# An antibody Fv against a YdhG-like protein

A lysine on a loop of the target, a YdhG-like domain-containing protein from Bacteroidota, lay where both chains of the starting antibody could reach it. Around it were more lysines and arginines, a pair of neighboring serines and a small, largely nonpolar patch.

Target sequence: MASTNKTTETEVSVSDFIDSFVSSERKKKESFQLIDLMSEWSGFEAKMWGPSIIGFGRYHYKYDSGHEGEMPLIGFSPRKAAFSLYVYTESEANKLLLDQLGKFKMGKACIYVNKLEDINLPVLEKLCKGTMGNLNRRGC

Starting Fv: VH: QVQLQQWGAGLLKPSETLSLTCAVYGGSVSGAIWSWIRQPPGKGLEWIGEIDPSGEIFYNPSLKSRVTMSVDTSKNQFSLKVSSVTAADTAVYFCARLRTRESYSHVWGKGTTVTVSS VL: QSVLTQPPSASGTPGQRVSISCSGSSSLIDLGDVWWYQQLPGTAPKLLIFEDNERPSGVPDRFSGSKSGTSASLAISGLRSEDEADYYCAAAYMVTEEKVFGTGTKVTVL

Structure prediction before any mutation:
Amino acid sequence: MASTNKTTETEVSVSDFIDSFVSSERKKKESFQLIDLMSEWSGFEAKMWGPSIIGFGRYHYKYDSGHEGEMPLIGFSPRKAAFSLYVYTESEANKLLLDQLGKFKMGKACIYVNKLEDINLPVLEKLCKGTMGNLNRRGC
Amino acid sequence: QVQLQQWGAGLLKPSETLSLTCAVYGGSVSGAIWSWIRQPPGKGLEWIGEIDPSGEIFYNPSLKSRVTMSVDTSKNQFSLKVSSVTAADTAVYFCARLRTRESYSHVWGKGTTVTVSS
Amino acid sequence: QSVLTQPPSASGTPGQRVSISCSGSSSLIDLGDVWWYQQLPGTAPKLLIFEDNERPSGVPDRFSGSKSGTSASLAISGLRSEDEADYYCAAAYMVTEEKVFGTGTKVTVL
């Protein structure tokens, strides 16, 4: 959360966002597929967070500075050239899962994937569940 | 049907600023990807940059220091400026909508020939 | 730095099949989508293929695209005189979203 808390849950319809802003029919279809999968894996409905994140669940955080707020446990953002997947927290187990994930690029805050067929969805499920488990232990 | 009409000065001297404008007809300049591409005589296509639906601007790194792009929603237009031109900037300049949401057909302007005197 | 490289020319006689290669890096071709454009003399480019192998409405099925690893290919079957044009591949970097055009291939119909 840099200078402002721009990652907040909004009332914007997820389907309206996808219909309006996703640039390709493949990515639109894959976006709805990801929604179904992450909803099943997390047990939460998809919600819009900030301007472009489709998030699942809720994680309370508090930094040593005293700043606190909420973030989704997992989520994704359909970008122009890729999906940004918010599915990773560092752990030894999650590092091993990345080796099996498939074709992706690691970013600073997310994993970039061009299309879902480039990755192993069972491995993505394990990543998502591992990440949610890690975050839930912190937020208790 | 979206149509693009482009214009701008076609003859420049070295060090001048190239300024091109593209007007959008049959659609809105908002909510689409708008691009500039150039083609030097006898050469291939070079992507200059684009503005995405969120308003974020992307530039070809080799041109970034000299290129400015903007959108004027009140006139339904988008524009390109290239500062400090040289003979190497001589090209046909195209504006284009590289939008893929409802259709994978792209819309291109007819091109504007720009010549920078040597 | 990654550049999309195409042969400078290709040729065939009417009815033949002509293939044009597009070679690049993993970050441009293997991990991303490839587009193909046709540019007839004196005109703006026209999209032929998007997302590696999809055709827009109105593009004949004798144009086809494929991709394997860091190489993509455009094939023109049943070559016709009106196919004489320049052909460009294109791709975008996944993280920066910078777009790159290939070096271009002039197709000549003999």
């Amino acid at each position: 959360m840099a200078s402002t808390n721009k990652t907040t849950e909004t009332e914007v319809s997820v389907s309206d966002f996808i219909d309006s802003f996703v640039s390709s029919e493949r990515k639109k279809k894959e976006s709805f597929q990801l929604i179904d999968l992450m909803s099943e894996w997390s047990g939460f409905e998809a919600k819009m967070w900030g301007p472009s994140i489709i998030g699942f669940g809720r994680y309370h955080y508090k930094y040593d500075s005293g700043h606190e707020g909420e973030m989704p446990l997992i989520g994704f953002s359909p970008r122009k050239a890729a999906f940004s997947l918010y599915v990773y927290t560092e752990s030894e187990a999650n590092k091993l899962l990345l080796d099996q994930l498939g074709k992706f690029k690691m970013g600073k805050a997310c994993i970039y994937v061009n299309k879902l067929e480039d990755i192993n969805l069972p491995v993505l499920e394990k990543l998502c569940k591992g990440t949610m488990g890690n975050l839930n232990r912190r937020g208790c | 049907q979206v149509q693009l009409q482009q214009w701008g000065a076609g003859l420049l001297k070295p060090s001048e600023t190239l300024s091109l404008t593209c007007a959008v007809y049959g659609g809105s300049v908002s909510g689409a990807i708008w691009s500039w591409i150039r083609q030097p005589p006898g050469k291939g296509l070079e992507w200059i940059g684009e503005i995405d639906p969120s308003g974020e601007i992307f530039y070809n790194p080799s041109l970034k220091s000299r290129v400015t792009m903007s959108v004027d929603t009140s006139k339904n237009q988008f524009s390109l400026k290239v500062s400090s031109v040289t003979a190497a900037d001589t090209a046909v300049y195209f504006c284009a909508r590289l939008r893929t949401r409802e259709s994978y057909s792209h819309v291109w302007g007819k091109g504007t020939t720009v010549t920078v005197s040597s | 730095q990654s550049v999309l490289t195409q042969p400078p020319s290709a040729s065939g006689t009417p009815g033949q099949r002509v293939s044009i290669s597009c070679s690049g890096s993993s970050s441009l071709i293997d991990l991303g989508d490839v587009w193909w454009y046709q540019q007839l003399p004196g005109t703006a480019p026209k999209l032929l293929i998007f997302e590696d192998n999809e055709r827009p409405s109105g593009v004949p099925d004798r144009f086809s695209g494929s991709k394997s690893g860091t190489s993509a290919s455009l094939a023109i079957s049943g070559l016709r005189s009106e196919d004489e044009a320049d052909y460009y591949c294109a791709a975008a970097y996944m993280v920066t979203e910078e777009k790159v055009f290939g070096t271009g291939t002039k197709v000549t119909v003999l």

Nothing here was measured: the structures were predicted, and each effect on binding was computed from them. HC and LC mark residues of the antibody's heavy and light chains, and residues without a prefix belong to the target, including that lysine, Lys80. Numbering is sequential along each chain and follows no antibody convention.

## 1. LC E97K

The substitution LC E97K, in CDR-L3, was strongly disfavored by the calculation. LC Glu97 had formed a salt bridge with Arg79 and lain against Lys80 and Ala81, hydrogen bonding to their backbone. The variant could not be placed reliably on the target, so its contacts are unknown. A lysine cannot accept those hydrogen bonds, and its charge was probably repelled by Arg79 and Lys80. The parent sequence stayed as it was.

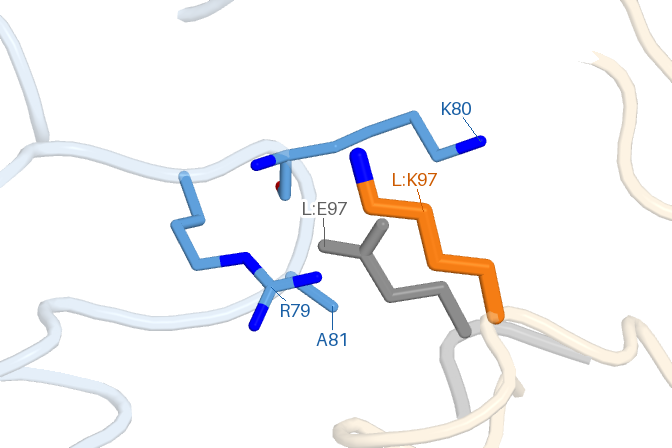
LC E97K overlaid on the parent's pose near Arg79, Lys80 and Ala81, with the old side chain in gray, the new one in orange and target residues in blue. Throughout, dashed lines are the polar contacts of just the one model drawn; a bond that most other predictions lack is treated as absent in the text.

## 2. LC D33Y

In CDR-L1, LC D33Y was disfavored by a wide margin and was dropped. The aspartate had paired with Arg26 and Lys27 while hydrogen bonding to Asn114. With tyrosine, no trustworthy pose emerged. The likely cost was the loss of a compact negative charge beside basic side chains, perhaps compounded by the bulk of the ring.

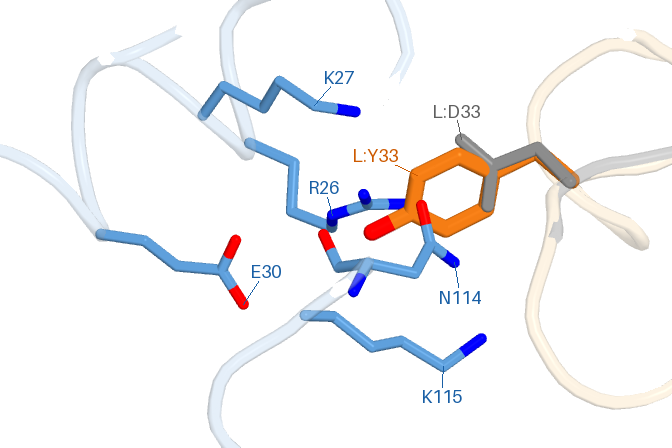
LC D33Y overlaid on the parent's pose, with Arg26, Lys27, Glu30, Asn114 and Lys115.

## 3. LC M94K

LC M94K, in CDR-L3, was heavily disfavored. LC Met94 had rested against Ala82, Tyr112, Val113 and Asn114, a largely nonpolar surface well suited to a flexible hydrophobic side chain. The variant's position was too uncertain for contacts to be read. Lysine has a similar reach, but it would presumably have to shed water here with no acidic partner to compensate. Methionine was kept.

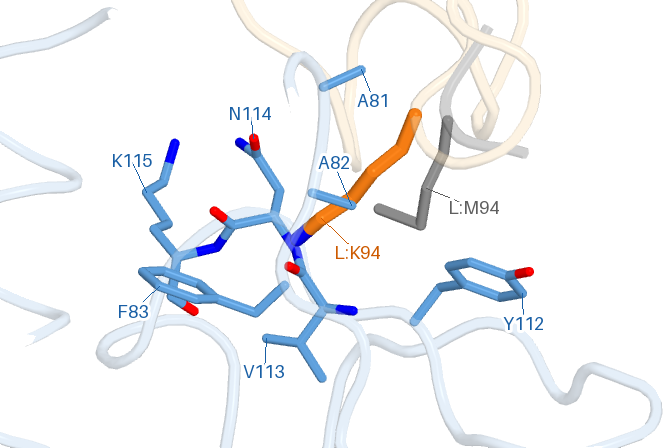
LC M94K overlaid on the parent's pose, among target residues including Ala82, Tyr112, Val113 and Asn114.

## 4. HC R101G

Removing a CDR-H3 side chain with HC R101G was favored by the calculation. The arginine had leaned on Asp19 and Ser20 and hydrogen bonded to the Asp19 backbone. Glycine only grazed Glu25, but HC Pro53 in CDR-H2 now met Phe21.

The arginine's contacts were evidently dispensable. Shedding a positive charge near a basic site may have helped, as may the freedom glycine gives a loop to settle differently. This variant became the parent sequence.

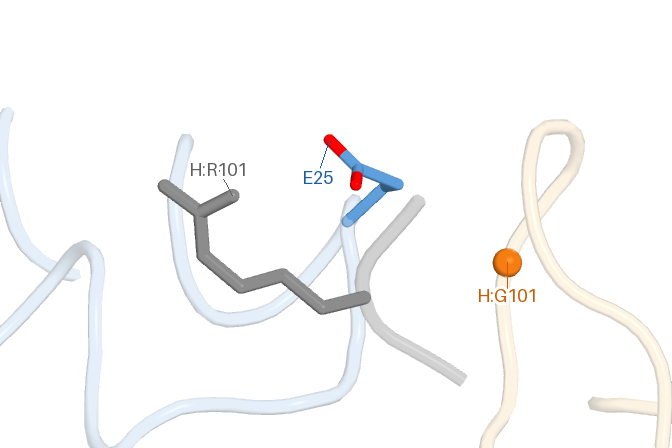
HC R101G near Glu25, with the previous binder overlaid on the new pose.

## 5. HC D52Q

The CDR-H2 variant HC D52Q was disfavored relative to the new parent sequence and was set aside. HC Asp52 had sat against Lys80, whereas glutamine scarcely reached it. HC Phe58 also lost its contact with that lysine, although HC Glu50 gained packing there. Either the missing charge or the extra length could have unsettled the arrangement around Lys80.

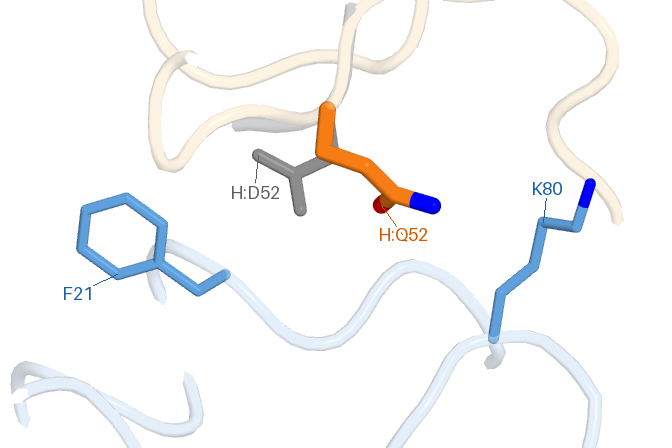
HC D52Q with Phe21 and Lys80.

## 6. HC I33L and HC P53Y

HC I33L in CDR-H1 and HC P53Y in CDR-H2 were made together, and the pair was disfavored. Leucine touched Lys80 as isoleucine had, and tyrosine took over proline's contact with Phe21, so the contacts do not explain the result. Altered branching or the loss of proline's rigidity might have mattered, but neither substitution can be blamed individually. Neither was carried forward.

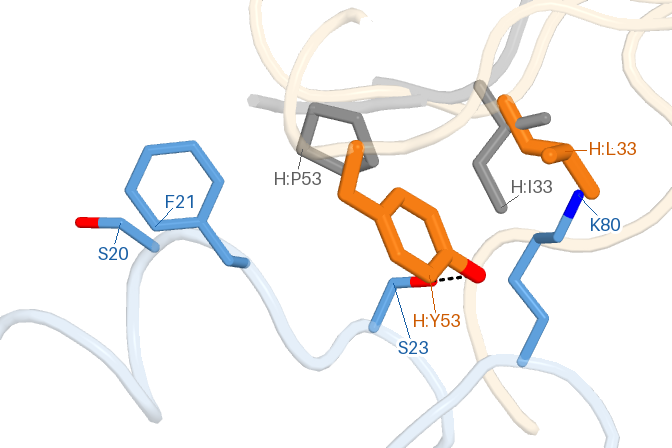
HC I33L and HC P53Y with Ser20, Phe21, Ser23 and Lys80.

## 7. HC T100N

With HC T100N, in CDR-H3, the calculation was essentially indifferent. Threonine had brushed Ser23, Ser24 and Glu25, while asparagine settled more firmly against Ser24. One small polar residue seemed about as good as the other beside this polar stretch, and the parent sequence retained threonine.

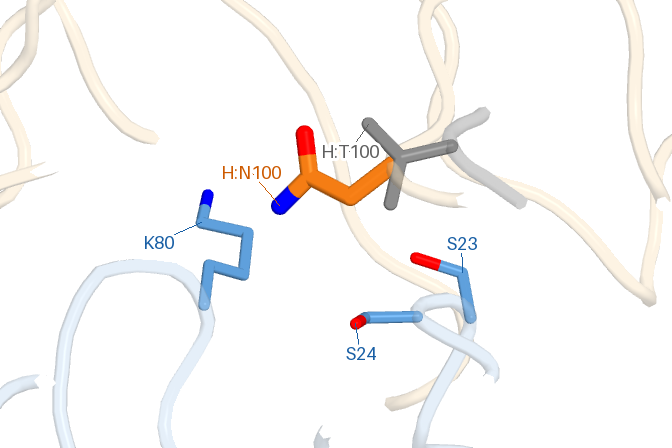
HC T100N with Ser23, Ser24 and Lys80.

## 8. HC D52N

HC D52N, which exchanged the CDR-H2 aspartate for its amide, was disfavored. The contact with Lys80 disappeared, leaving asparagine only a glancing touch on Phe21. Because asparagine is nearly the size of aspartate, length alone cannot account for both this result and the glutamine one. Their shared feature was the loss of negative charge near Lys80, which is the likelier cause. Aspartate stayed.

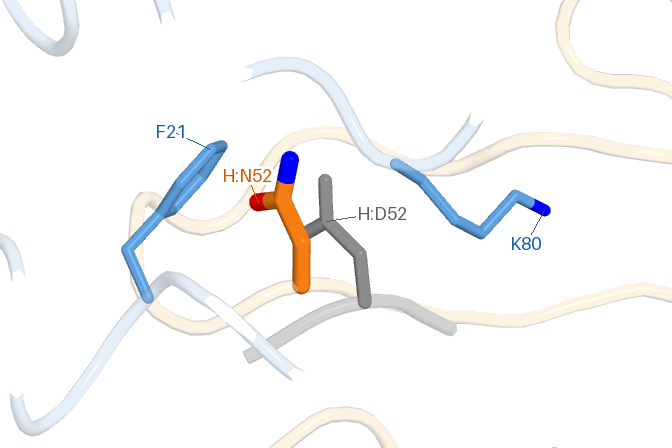
HC D52N with Phe21 and Lys80.

## 9. HC H106Y

Toward the end of CDR-H3, HC H106Y was neither favored nor disfavored. Neither ring made a lasting contact with the target. LC Asp33 recovered the salt bridge to Lys27 seen in the starting design, but this brought no net benefit, and the substitution was not adopted.

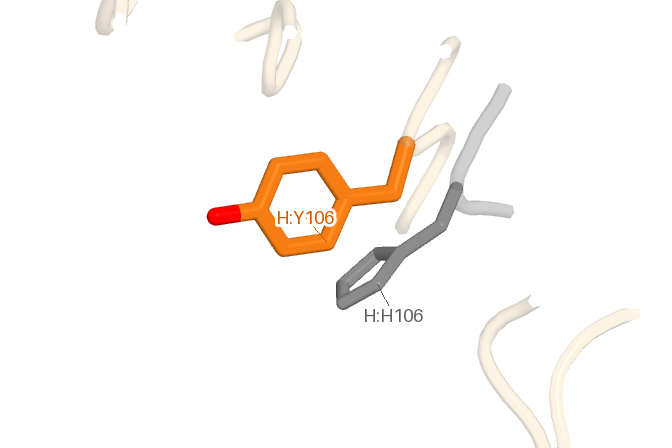
HC H106Y, with no target residue near enough to be drawn.

## 10. HC R99P

HC R99P put a proline into CDR-H3, and the calculation favored it. The arginine had had no consistent partner on the target, and proline itself only skimmed Ser23. The gains appeared elsewhere: HC Thr100 closed against Ser23, HC Glu50 packed against Lys80, and LC Glu97 formed a salt bridge with the same lysine.

Proline may have held the loop in a shape that fitted the site, and removing another positive charge may have eased the approach. The substitution joined HC R101G in the parent sequence.

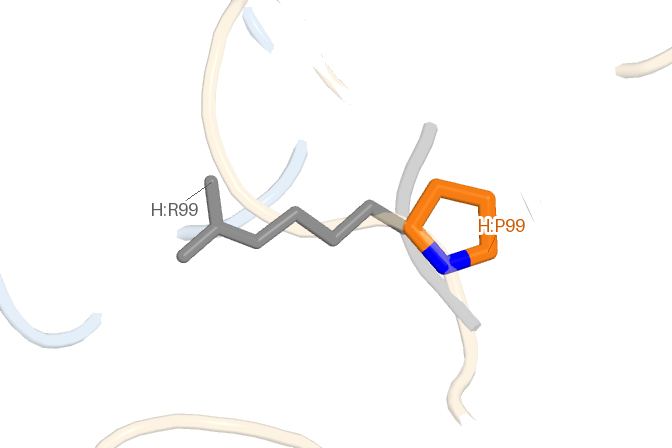
HC R99P, with no target residue within drawing range.

## 11. HC S103P and LC Y93E

A variant combining HC S103P in CDR-H3 with LC Y93E in CDR-L3 was favored. LC Tyr93 had made only marginal contact with Ala81, whereas glutamate formed a salt bridge with Lys105. HC Ser103 had not engaged the target steadily, and proline just reached Glu25.

Nearby, HC Thr100 traded simple packing against Ser23 for hydrogen bonds to it, including through its own backbone, and came up against Lys80. LC Glu97 lost its packing with Lys80 but kept the salt bridge, and LC Lys67, in the framework, no longer sat close to the like charge of Lys115. The new ion pair and a stiffer CDR-H3 are both plausible contributors, and their effects cannot be separated. Both substitutions entered the parent sequence.

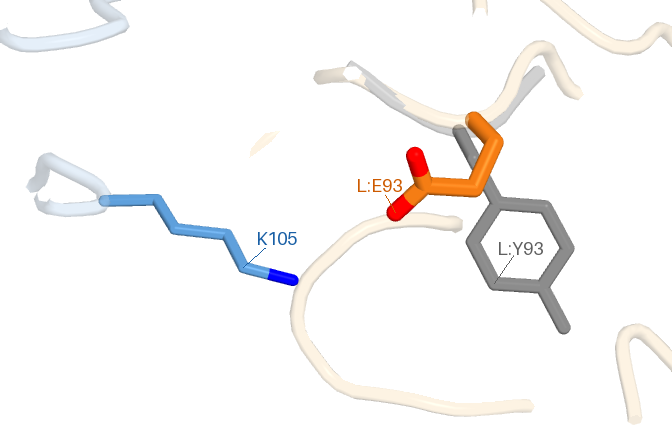
LC Y93E with Lys105.

## 12. HC I33Y

Placing a ring in CDR-H1 with HC I33Y was disfavored by the calculation. Tyrosine still lay against Lys80, but LC Glu97 lost its salt bridge to that residue. The main-chain hydrogen bonds joining HC Gly101 to Ser23 and HC Glu102 to Glu25 also went. HC Glu102 instead touched Ser23 and brought its charge close to that of Glu25, while LC Glu51 gained a hydrogen bond to Ser24.

The larger side chain probably crowded the space around Lys80 and displaced CDR-H3, so a preserved local contact concealed losses farther away. Isoleucine was retained.

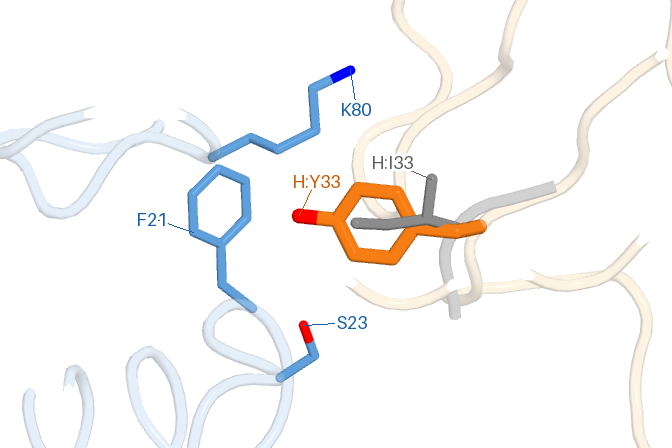
HC I33Y with Phe21, Ser23 and Lys80.

## 13. HC S54A

HC S54A, in CDR-H2, left the prediction about where it was. Alanine lay against Phe21 just as serine had, suggesting that the hydroxyl added little to this contact. The parent sequence kept serine.

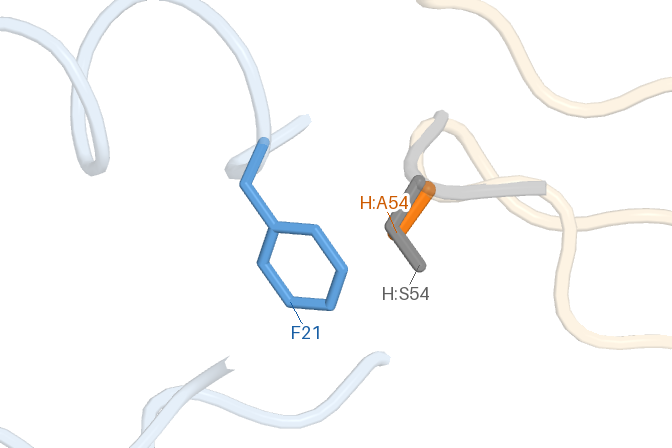
HC S54A with Phe21.

## 14. HC L98E

At the base of CDR-H3, HC L98E was disfavored and was not kept. Neither leucine nor glutamate had a stable target contact, yet HC Thr100 lost its hydrogen bonds to Ser23 and its contact with Lys80, reverting to simple packing against the serine. LC Lys67 again approached Lys115, and a hydrogen bond gained between LC Glu51 and Ser24 did not make up the difference. Leucine may support the loop from within the antibody, a job for which a carboxylate is poorly suited.

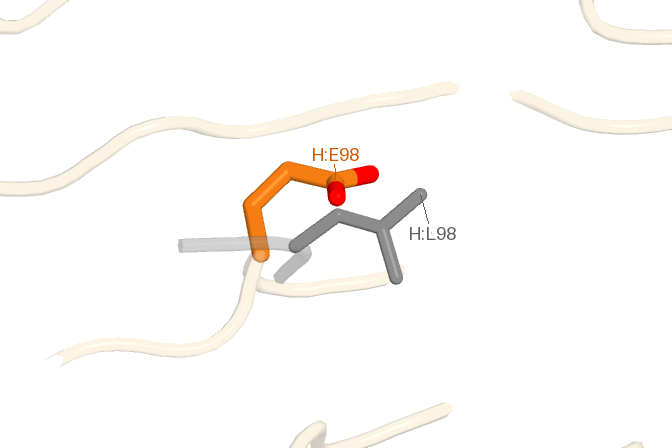
HC L98E, with no target residue close enough to appear.

## The final design

The best design was variant 11, carrying HC R99P, HC R101G, HC S103P and LC Y93E. The calculation favored it by a large margin over the start, and its interface was predicted with confidence.

Final Fv: VH: QVQLQQWGAGLLKPSETLSLTCAVYGGSVSGAIWSWIRQPPGKGLEWIGEIDPSGEIFYNPSLKSRVTMSVDTSKNQFSLKVSSVTAADTAVYFCARLPTGEPYSHVWGKGTTVTVSS VL: QSVLTQPPSASGTPGQRVSISCSGSSSLIDLGDVWWYQQLPGTAPKLLIFEDNERPSGVPDRFSGSKSGTSASLAISGLRSEDEADYYCAAAEMVTEEKVFGTGTKVTVL

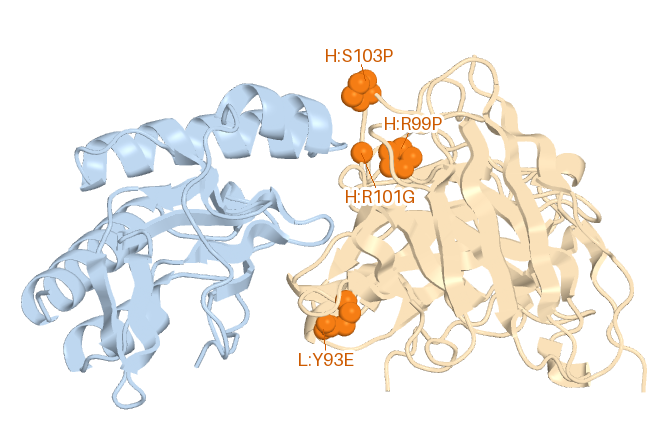
The whole final complex, with the target in pale blue, the binder in pale orange and side chains that differ from the start as orange spheres.

## What this target wants from a binder

The predictions favor acidic side chains placed directly against the target's basic ones. LC Glu97 paired with Arg79 and Lys80, and LC Asp33 with Arg26, and the replacement tried at each was very costly. Lys80 was further enclosed by HC Glu50, HC Asp52 and HC Ile33, with aspartate preferred over either amide and isoleucine over tyrosine. LC Asp30, LC Asp52 and LC Glu93 extended the pattern to Lys103, Lys115 and Lys105, respectively, although none was tested alone.

At the patch around Ala82, Tyr112 and Val113, they favor a hydrophobic side chain, supplied by LC Met94 with LC Val95 alongside. Phe21 was covered by HC Pro53 and a small residue at HC position 54, where serine and alanine served about equally.

Along Ser23 to Glu25, they favor a CDR-H3 that binds largely through its backbone, from HC Thr100 through HC Gly101 to HC Glu102, flanked in the best design by prolines and probably supported by HC Leu98. The changes to avoid, by these calculations, are positive charge facing the site, tyrosine at position 33 of either chain, and an acid at the base of CDR-H3, where it found no partner even on so basic a target.